Mutating a nanobody against a Planctomycetota anti-sigma factor antagonist

Target, an anti-sigma factor antagonist from Planctomycetota: MKIETQQVGTVEVFKPIGTLVEDDATTFAQKLKRRLSSSSARVVLDLHEVPYVDSTAIEALLDAAEQMEQRTSRLRLVSVAPTVREVLELTGLSKRMQFFEQVQDAVRSFL

Starting nanobody, numbered sequentially: DVQLVESGGGLVQPGGSLRLSCAASESSVSASSMAWYRQGPGEQRELVAVIFRSGVINYADSVKGRFTISRDNAKNMVYLLMSNLRPEDTAVYYCNRLLDGPWGQGTQVTVSS

Structure prediction before any mutation:
């Protein structure tokens, strides 16, 4: 599974590419957890290229949201597909996250 | 590869209670996020409650405060305790892993005076 990363100032944009299911969802979970391990990490999760997620990916997003809440912050998501957005709403995760249409807006949210 | 069998439905009066059960054929319940869904007459299937692998729980707004999801990993069972039932809760209820298929036959809940 391919994950692109880009540094924008102090913010890292984390962009997985493809469906997040099974082994790819597990790899995504491990890499996201590692990137968020620093209490000073500023991460934007760009889901523009993610058309579908399974329950493993949803669990990873829950873990990330909880980790950010412990730092009095929220996980930033960009360009979430309608189907993925609906799942996040139905499972209650959307209330624990911030959603943006553009990477630039998500990056600015740290300022 | 996991078969899930729902049971416990029936006819109940408004204000009544029912406990739905979901038996899994394999011991994968503890390794998965589990959910209850329902489908009313002429409606799309909707998520009612989820219990994440971590134990975190979420409910649809329409049932919050009235329904309780739980699981017993030792028995490989998932439950939905439904209290203060209303006619609009009438539906076939399905248990499944979160975001997964295939679907079983479900268990019918009918709330009518």
């Amino acid at each position: 599974m391919k994950i692109e990363t880009q540094q924008v100032g102090t913010v890292e944009v984390f962009k997985p590419i493809g469906t997040l299911v099974e082994d790819d969802a597990t790899t995504f979970a491990q890499k996201l957890k590692r990137r968020l391990s620093s209490s000073s990490a500023r991460v934007v999760l760009d889901l523009h290229e993610v058309p579908y997620v399974d329950s493993t990916a949803i669990e990873a997003l829950l873990d990330a949201a909880e980790q950010m809440e412990q730092r009095t912050s929220r996980l930033r998501l960009v360009s979430v597909a309608p189907t993925v957005r609906e799942v996040l709403e139905l499972t209650g995760l959307s209330k624990r996250m911030q959603f943006f249409e553009q990477v630039q807006d998500a990056v600015r949210s740290f300022l | 590869d996991v078969q899930l069998v729902e049971s416990g439905g029936g006819l109940v009066q408004p204000g009544g209670s029912l406990r739905l059960s979901c038996a899994a054929s394999e011991s994968s319940v503890s390794a998965s996020s589990m959910a209850w869904y329902r489908q009313g007459p002429g409606e799309q299937r909707e998520l009612v409650a989820v219990i994440f692998r971590s134990g975190v729980i979420n409910y649809a707004d329409s049932v919050k405060g009235r329904f309780t999801i739980s699981r017993d990993n030792a028995k490989n069972m998932v439950y939905l305790l439904m209290s203060n039932l209303r006619p609009e809760d009438t539906a076939v209820y399905y248990c499944n892993r979160l975001l997964d298929g295939p679907w079983g036959q479900g268990t019918q809940v009918t709330v009518s005076s």

All structures and changes in binding described here were computational predictions, unconfirmed by experiment.

Step 1 combined S33K in CDR1 with R53N in CDR2 and underperformed the starting sequence in silico by a wide margin. The binder's Ser33 and Arg53 had both hydrogen-bonded to target Glu59, the arginine through its backbone. Lysine might have complemented that acid, but no reliable complex emerged to show what went wrong.

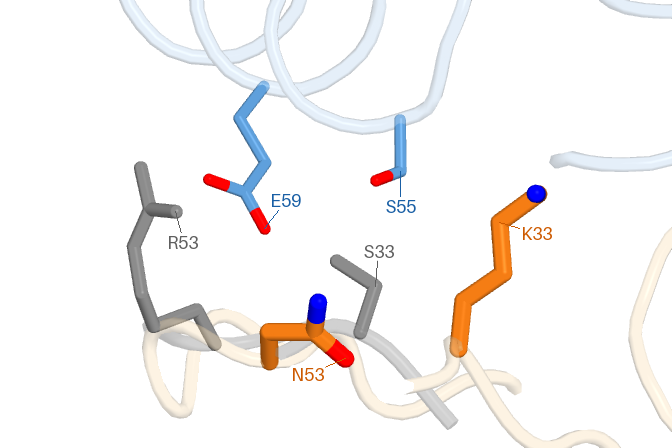
S33K and R53N near target Ser55 and Glu59, with old side chains gray, new ones orange and target residues blue. Throughout, dashed lines are the polar contacts of just the one model drawn; the discussion ignores those that don't recur across predictions.

Step 2 paired S33V with I57T in CDR2 and outperformed the start, becoming the parent sequence. Val33 kept a backbone hydrogen bond to Glu59 and lay against the target's helical Ser55, Ile58 and Glu59, where a small hydrophobe plausibly suited the isoleucine. Binder Arg53 gained salt bridges to Glu59 and Asp63, and Val50 reached target Thr91, while Leu98 left Ser55. Neither residue at 57 engaged the target consistently.

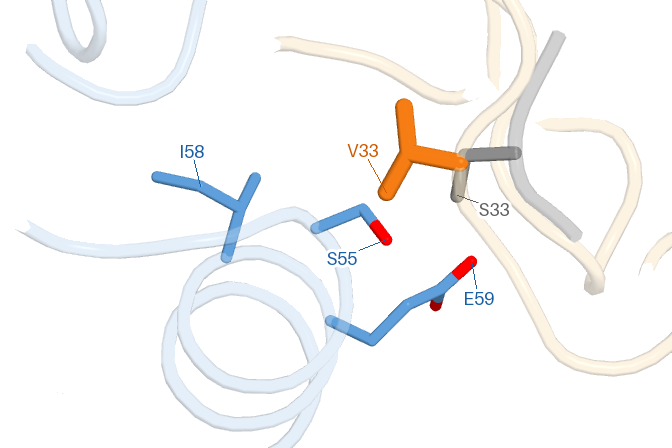
S33V beside target Ser55, Ile58 and Glu59.

In step 3, the CDR2 mutations V50I and N58T badly underperformed the parent sequence. Val50 had rested on target Thr91, while Asn58 had hydrogen-bonded to the Leu90 backbone and contacted Thr91 and Gly92. Threonine may have been too short for that bond, or isoleucine too bulky, but the binder's placement became too uncertain to tell.

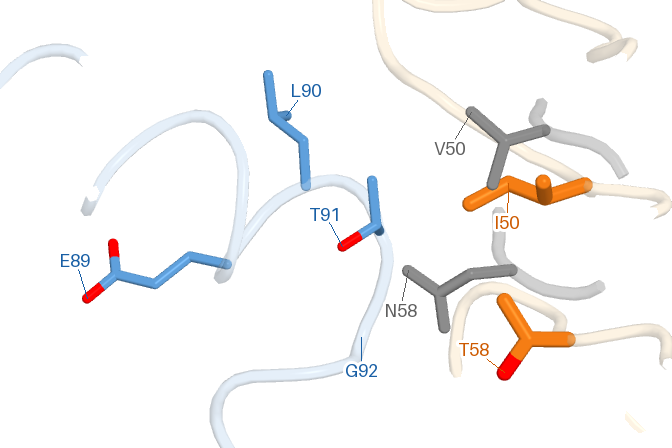
V50I and N58T near target Leu90, Thr91 and Gly92.

Step 4, R53N with S54A in CDR2, underperformed in silico. Asn53 preserved the backbone bond to target Glu59 but gave up arginine's packing and both salt bridges. Ser54 had only grazed target Leu62, so the lost charge pairing seemed the likelier cost.

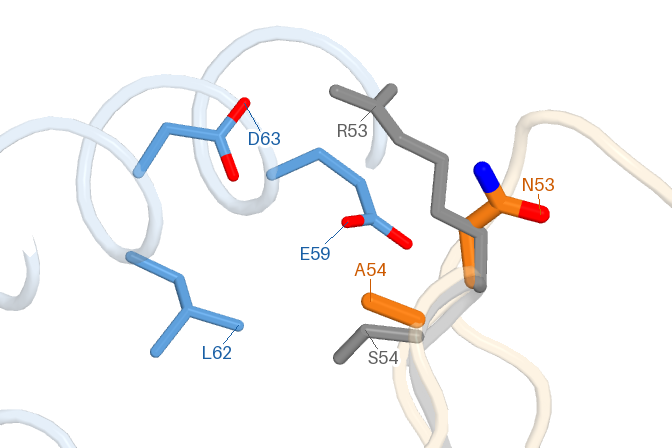
R53N and S54A near target Glu59, Leu62 and Asp63.

V33A and T57I, in step 5, ran about level with the parent sequence, which was retained. Ala33 merely brushed target Glu59, Ile57 stayed out of contact, and binder residues 50, 98 and 99 each lost a packing contact. The tie was surprising given those losses. Since this variant differed from the start only by alanine at 33, replacing serine may have mattered more than valine's extra packing.

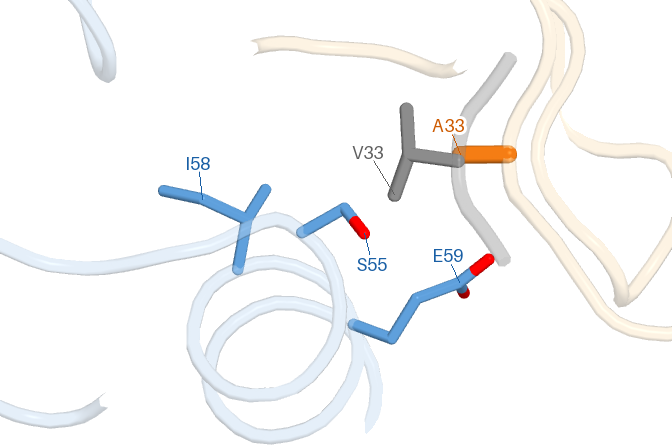
V33A beside target Ser55, Ile58 and Glu59.

Step 6 made the single CDR1 mutation S32W, which underperformed severely. Ser32 had lightly touched target Ser55 and Glu59, whereas tryptophan found no lasting contact. Binder Val33 lost its Ile58 packing and backbone bond to Glu59, and Arg53 lost Asp63, suggesting that the large ring unsettled its neighbors.

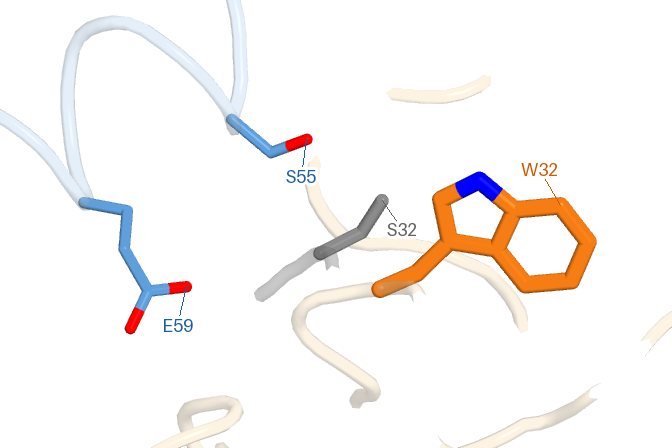
S32W near target Ser55 and Glu59.

With R53Y and V56F in CDR2, step 7 underperformed the parent sequence. Tyr53 held the backbone bond to target Glu59 but shed the salt bridges and packing. Phe56 kept valine's contact with Leu62 and added Gly92, yet the extra reach brought no net benefit.

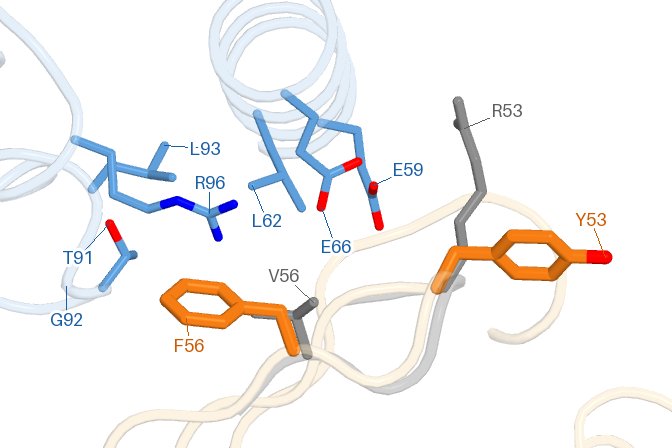
R53Y and V56F near target Glu59, Leu62 and Gly92.

Step 8 introduced F52W and R53P and greatly underperformed. Binder Phe52, in CDR2, had nestled among target Ile58, Glu59, Leu62, Thr91 and Leu93, a largely nonpolar patch spanning two helical segments. No credible binding mode remained. Tryptophan could have overfilled the patch, and proline lacks the amide hydrogen with which residue 53 probably bonded to Glu59.

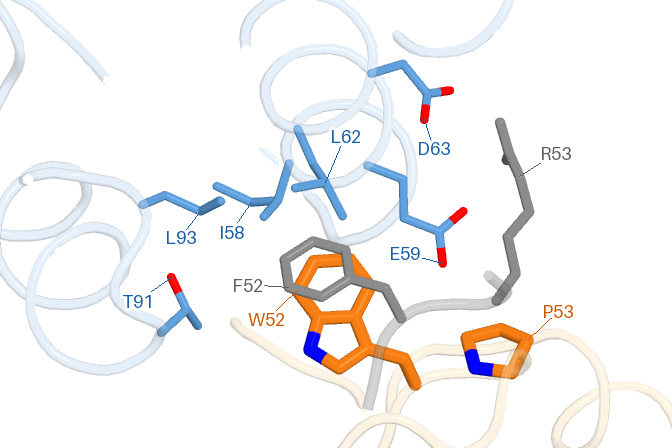
F52W and R53P near target Ile58, Glu59, Leu62 and Leu93.

F52D and the CDR3 mutation L99Q made up step 9, which also underperformed heavily in silico. Leu99 had lain against target Val53, Asp54 and Val87. The model could not settle on a complex, perhaps because two hydrophobic contacts turned polar at once and Asp52 would have faced both leucines and the like-charged Glu59.

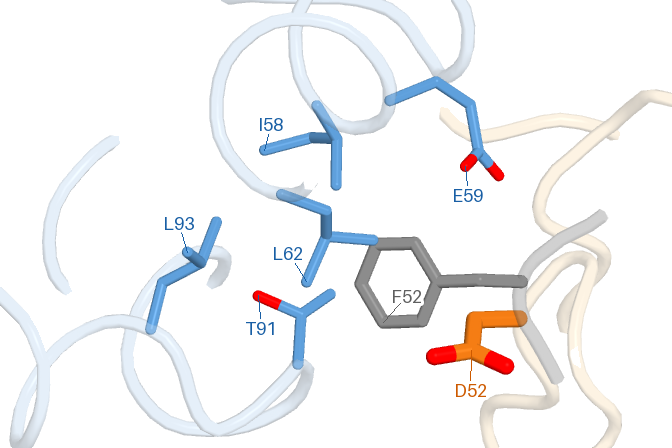
F52D among target Ile58, Glu59, Leu62, Thr91 and Leu93.

Step 10, V50L with F52N, underperformed by a large margin. The binder no longer docked convincingly. Asparagine, though uncharged, could hardly have replaced the ring against target Ile58, Leu62 and Leu93, and leucine may also have crowded Thr91.

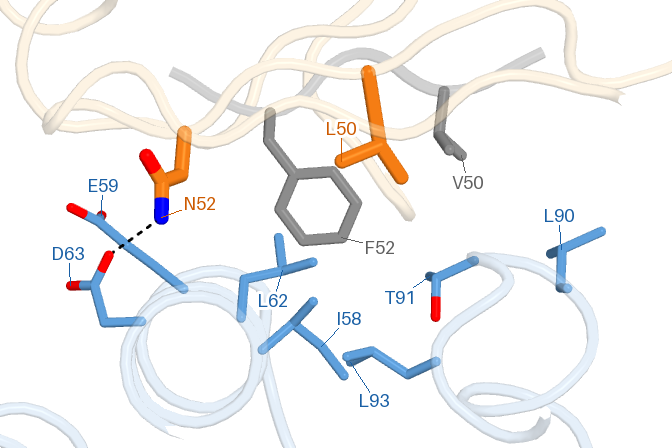
V50L and F52N near target Ile58, Leu62, Thr91 and Leu93.

Step 11 joined R53Y to L98F in CDR3 and outperformed the parent sequence, so both were carried forward. Leu98 had contacted target Ile58 and Thr91; Phe98 lay across Val87 and Thr91, a plausible seat for a flat nonpolar ring, while binder Leu99 lost target Val53. Tyr53 again kept only the backbone bond to Glu59, showing that the salt bridges were dispensable here. Comparison with step 7 pointed toward Phe98 as the source of the gain, though it was never tested alone.

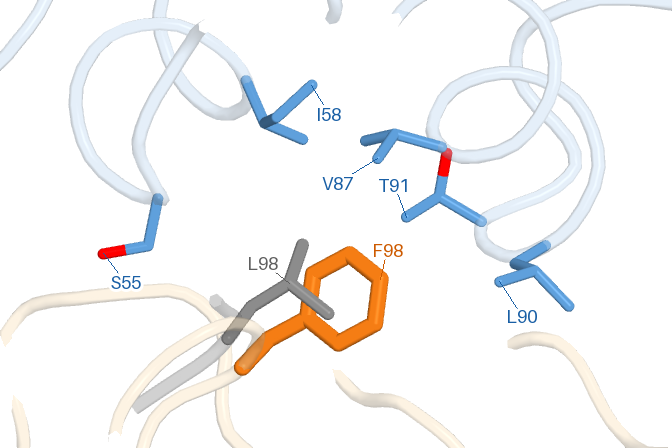
L98F near target Ile58, Val87 and Thr91.

In step 12, F52L and L99N strongly underperformed the new parent sequence. Binder Leu99 had covered target Asp54 and Val87, with a backbone hydrogen bond to the target's Tyr52. The resulting complex was too uncertain to interpret. Leucine may have underfilled the space left by binder Phe52, but the polar residue at 99 could equally have been responsible.

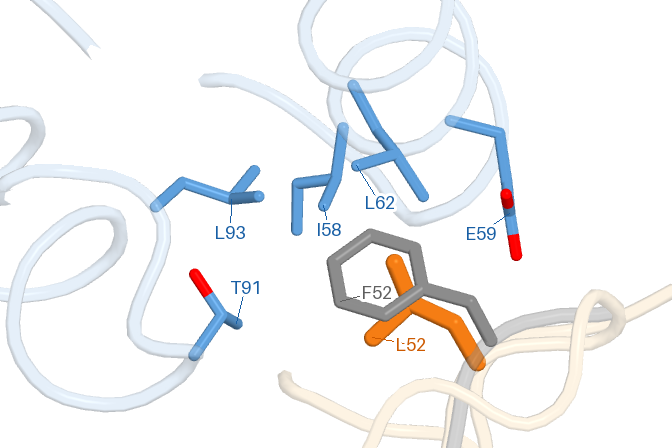
F52L among target Ile58, Glu59, Leu62, Thr91 and Leu93.

Step 13 tried N58Q and F98Y, which underperformed dramatically for such conservative mutations. No dependable arrangement was found. An extra methylene might have displaced the amide from the backbone of target Leu90, or the new hydroxyl might have been unwelcome beside Val87 and Thr91.

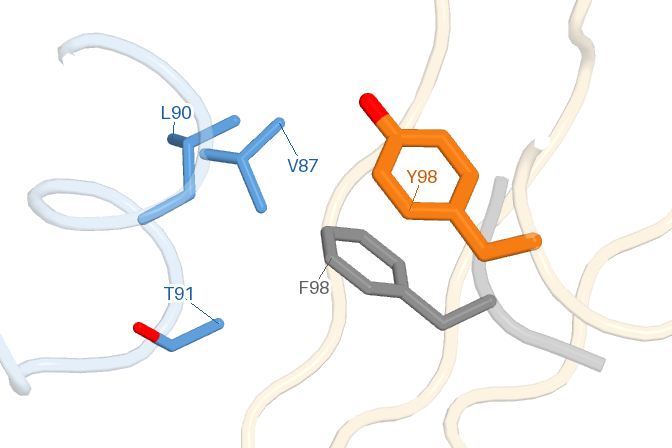
F98Y near target Val87, Leu90 and Thr91.

V33I with L99E, step 14, underperformed in silico. Ile33 contacted the same three target residues as valine but lost the backbone bond to Glu59. Glu99 only skimmed Val87 and Leu90, giving up the Tyr52 bond and Asp54 packing, as might be expected of one acid approaching another. Binder Phe98 gained target Ile58, which did not compensate.

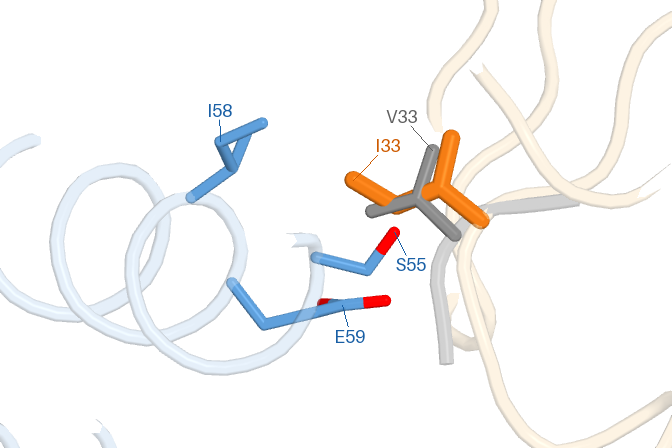
V33I beside target Ser55, Ile58 and Glu59.

Step 15 combined V50I and Y53E and underperformed sharply. Ile50 met target Thr91 more fully than valine had. Glu53 retained the backbone bond but placed a negative charge near target Glu59, while binder Val33 lost its bond to that residue and Asn58 lost Gly92. Repulsion was the natural reading, although a cost from Ile50 could not be excluded.

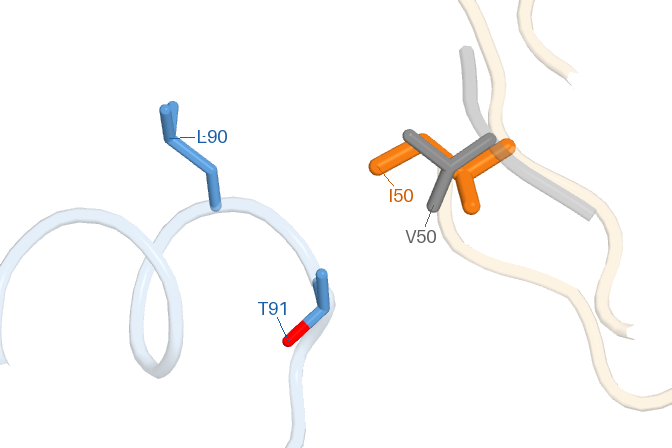
V50I beside target Leu90 and Thr91.

The lone mutation S32T, in step 16, outperformed the parent sequence and was adopted. Where serine had hovered at the edge of the interface, Thr32 both hydrogen-bonded to and packed against target Ser55. The added methyl probably supplied contact and oriented the hydroxyl, without tryptophan's disruptive bulk.

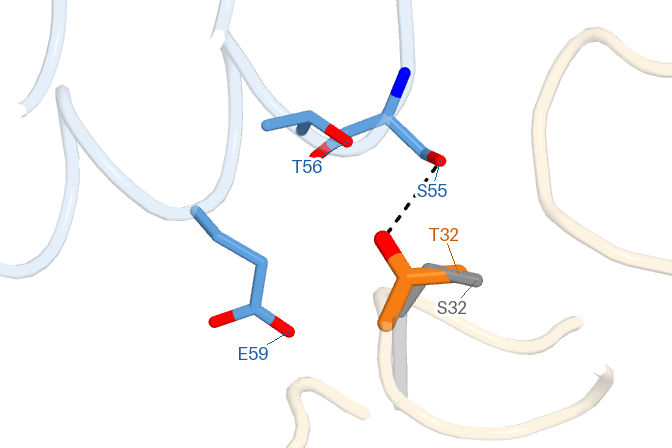
S32T near target Ser55, Thr56 and Glu59.

Step 17, V33H with N58S, underperformed that parent sequence by a long way. No well-defined complex resulted. Histidine may have been too large for valine's place against target Ser55, Ile58 and Glu59, and serine too short to reach the Leu90 backbone as asparagine had.

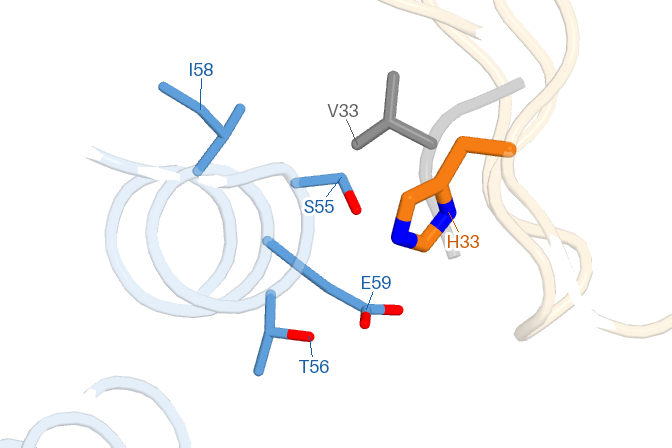
V33H near target Ser55, Ile58 and Glu59.

The best design was therefore that of step 16, carrying S32T, S33V, R53Y, I57T and L98F. It far outperformed the start in silico, with a confidently predicted interface.

Final sequence: DVQLVESGGGLVQPGGSLRLSCAASESSVSATVMAWYRQGPGEQRELVAVIFYSGVTNYADSVKGRFTISRDNAKNMVYLLMSNLRPEDTAVYYCNRFLDGPWGQGTQVTVSS

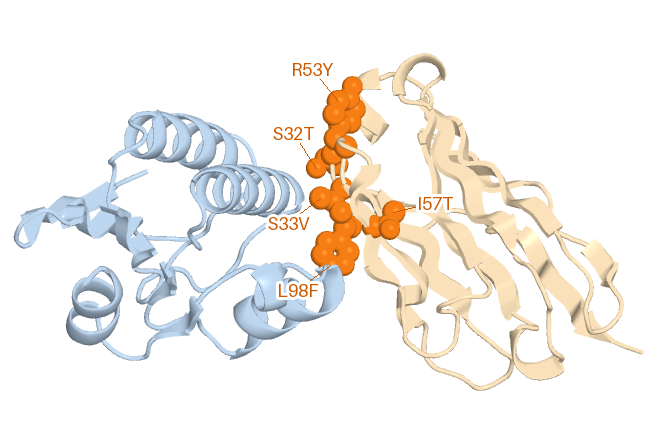
The final complex, with the target pale blue, the binder pale orange and side chains differing from the start as orange spheres.

The predictions favored a binder that covered the target's nonpolar helical surface with closely fitted side chains: Phe52 among Ile58, Leu62, Thr91 and Leu93, Phe98 on Val87 and Thr91, and Leu99 on Val87 and Asp54. Around these, binder Val56 met Leu62, Val50 met Thr91, and framework Leu47 met Leu90. In CDR1 they favored small residues, threonine at 32 facing target Ser55 and valine or alanine at 33. The polar anchors were binder Asn58, bonded to the Leu90 backbone, and the backbones of residues 33 and 53, bonded to Glu59; a positive charge at 53 was not essential.

The predictions disfavored variants with bulk at binder positions 32 or 33, an acid at 53, polar residues at 99, a larger residue at 50, or any tested replacement of Phe52 or Asn58. Apart from tryptophan at 32, those warnings came from paired mutations, so the individual blame remained an inference.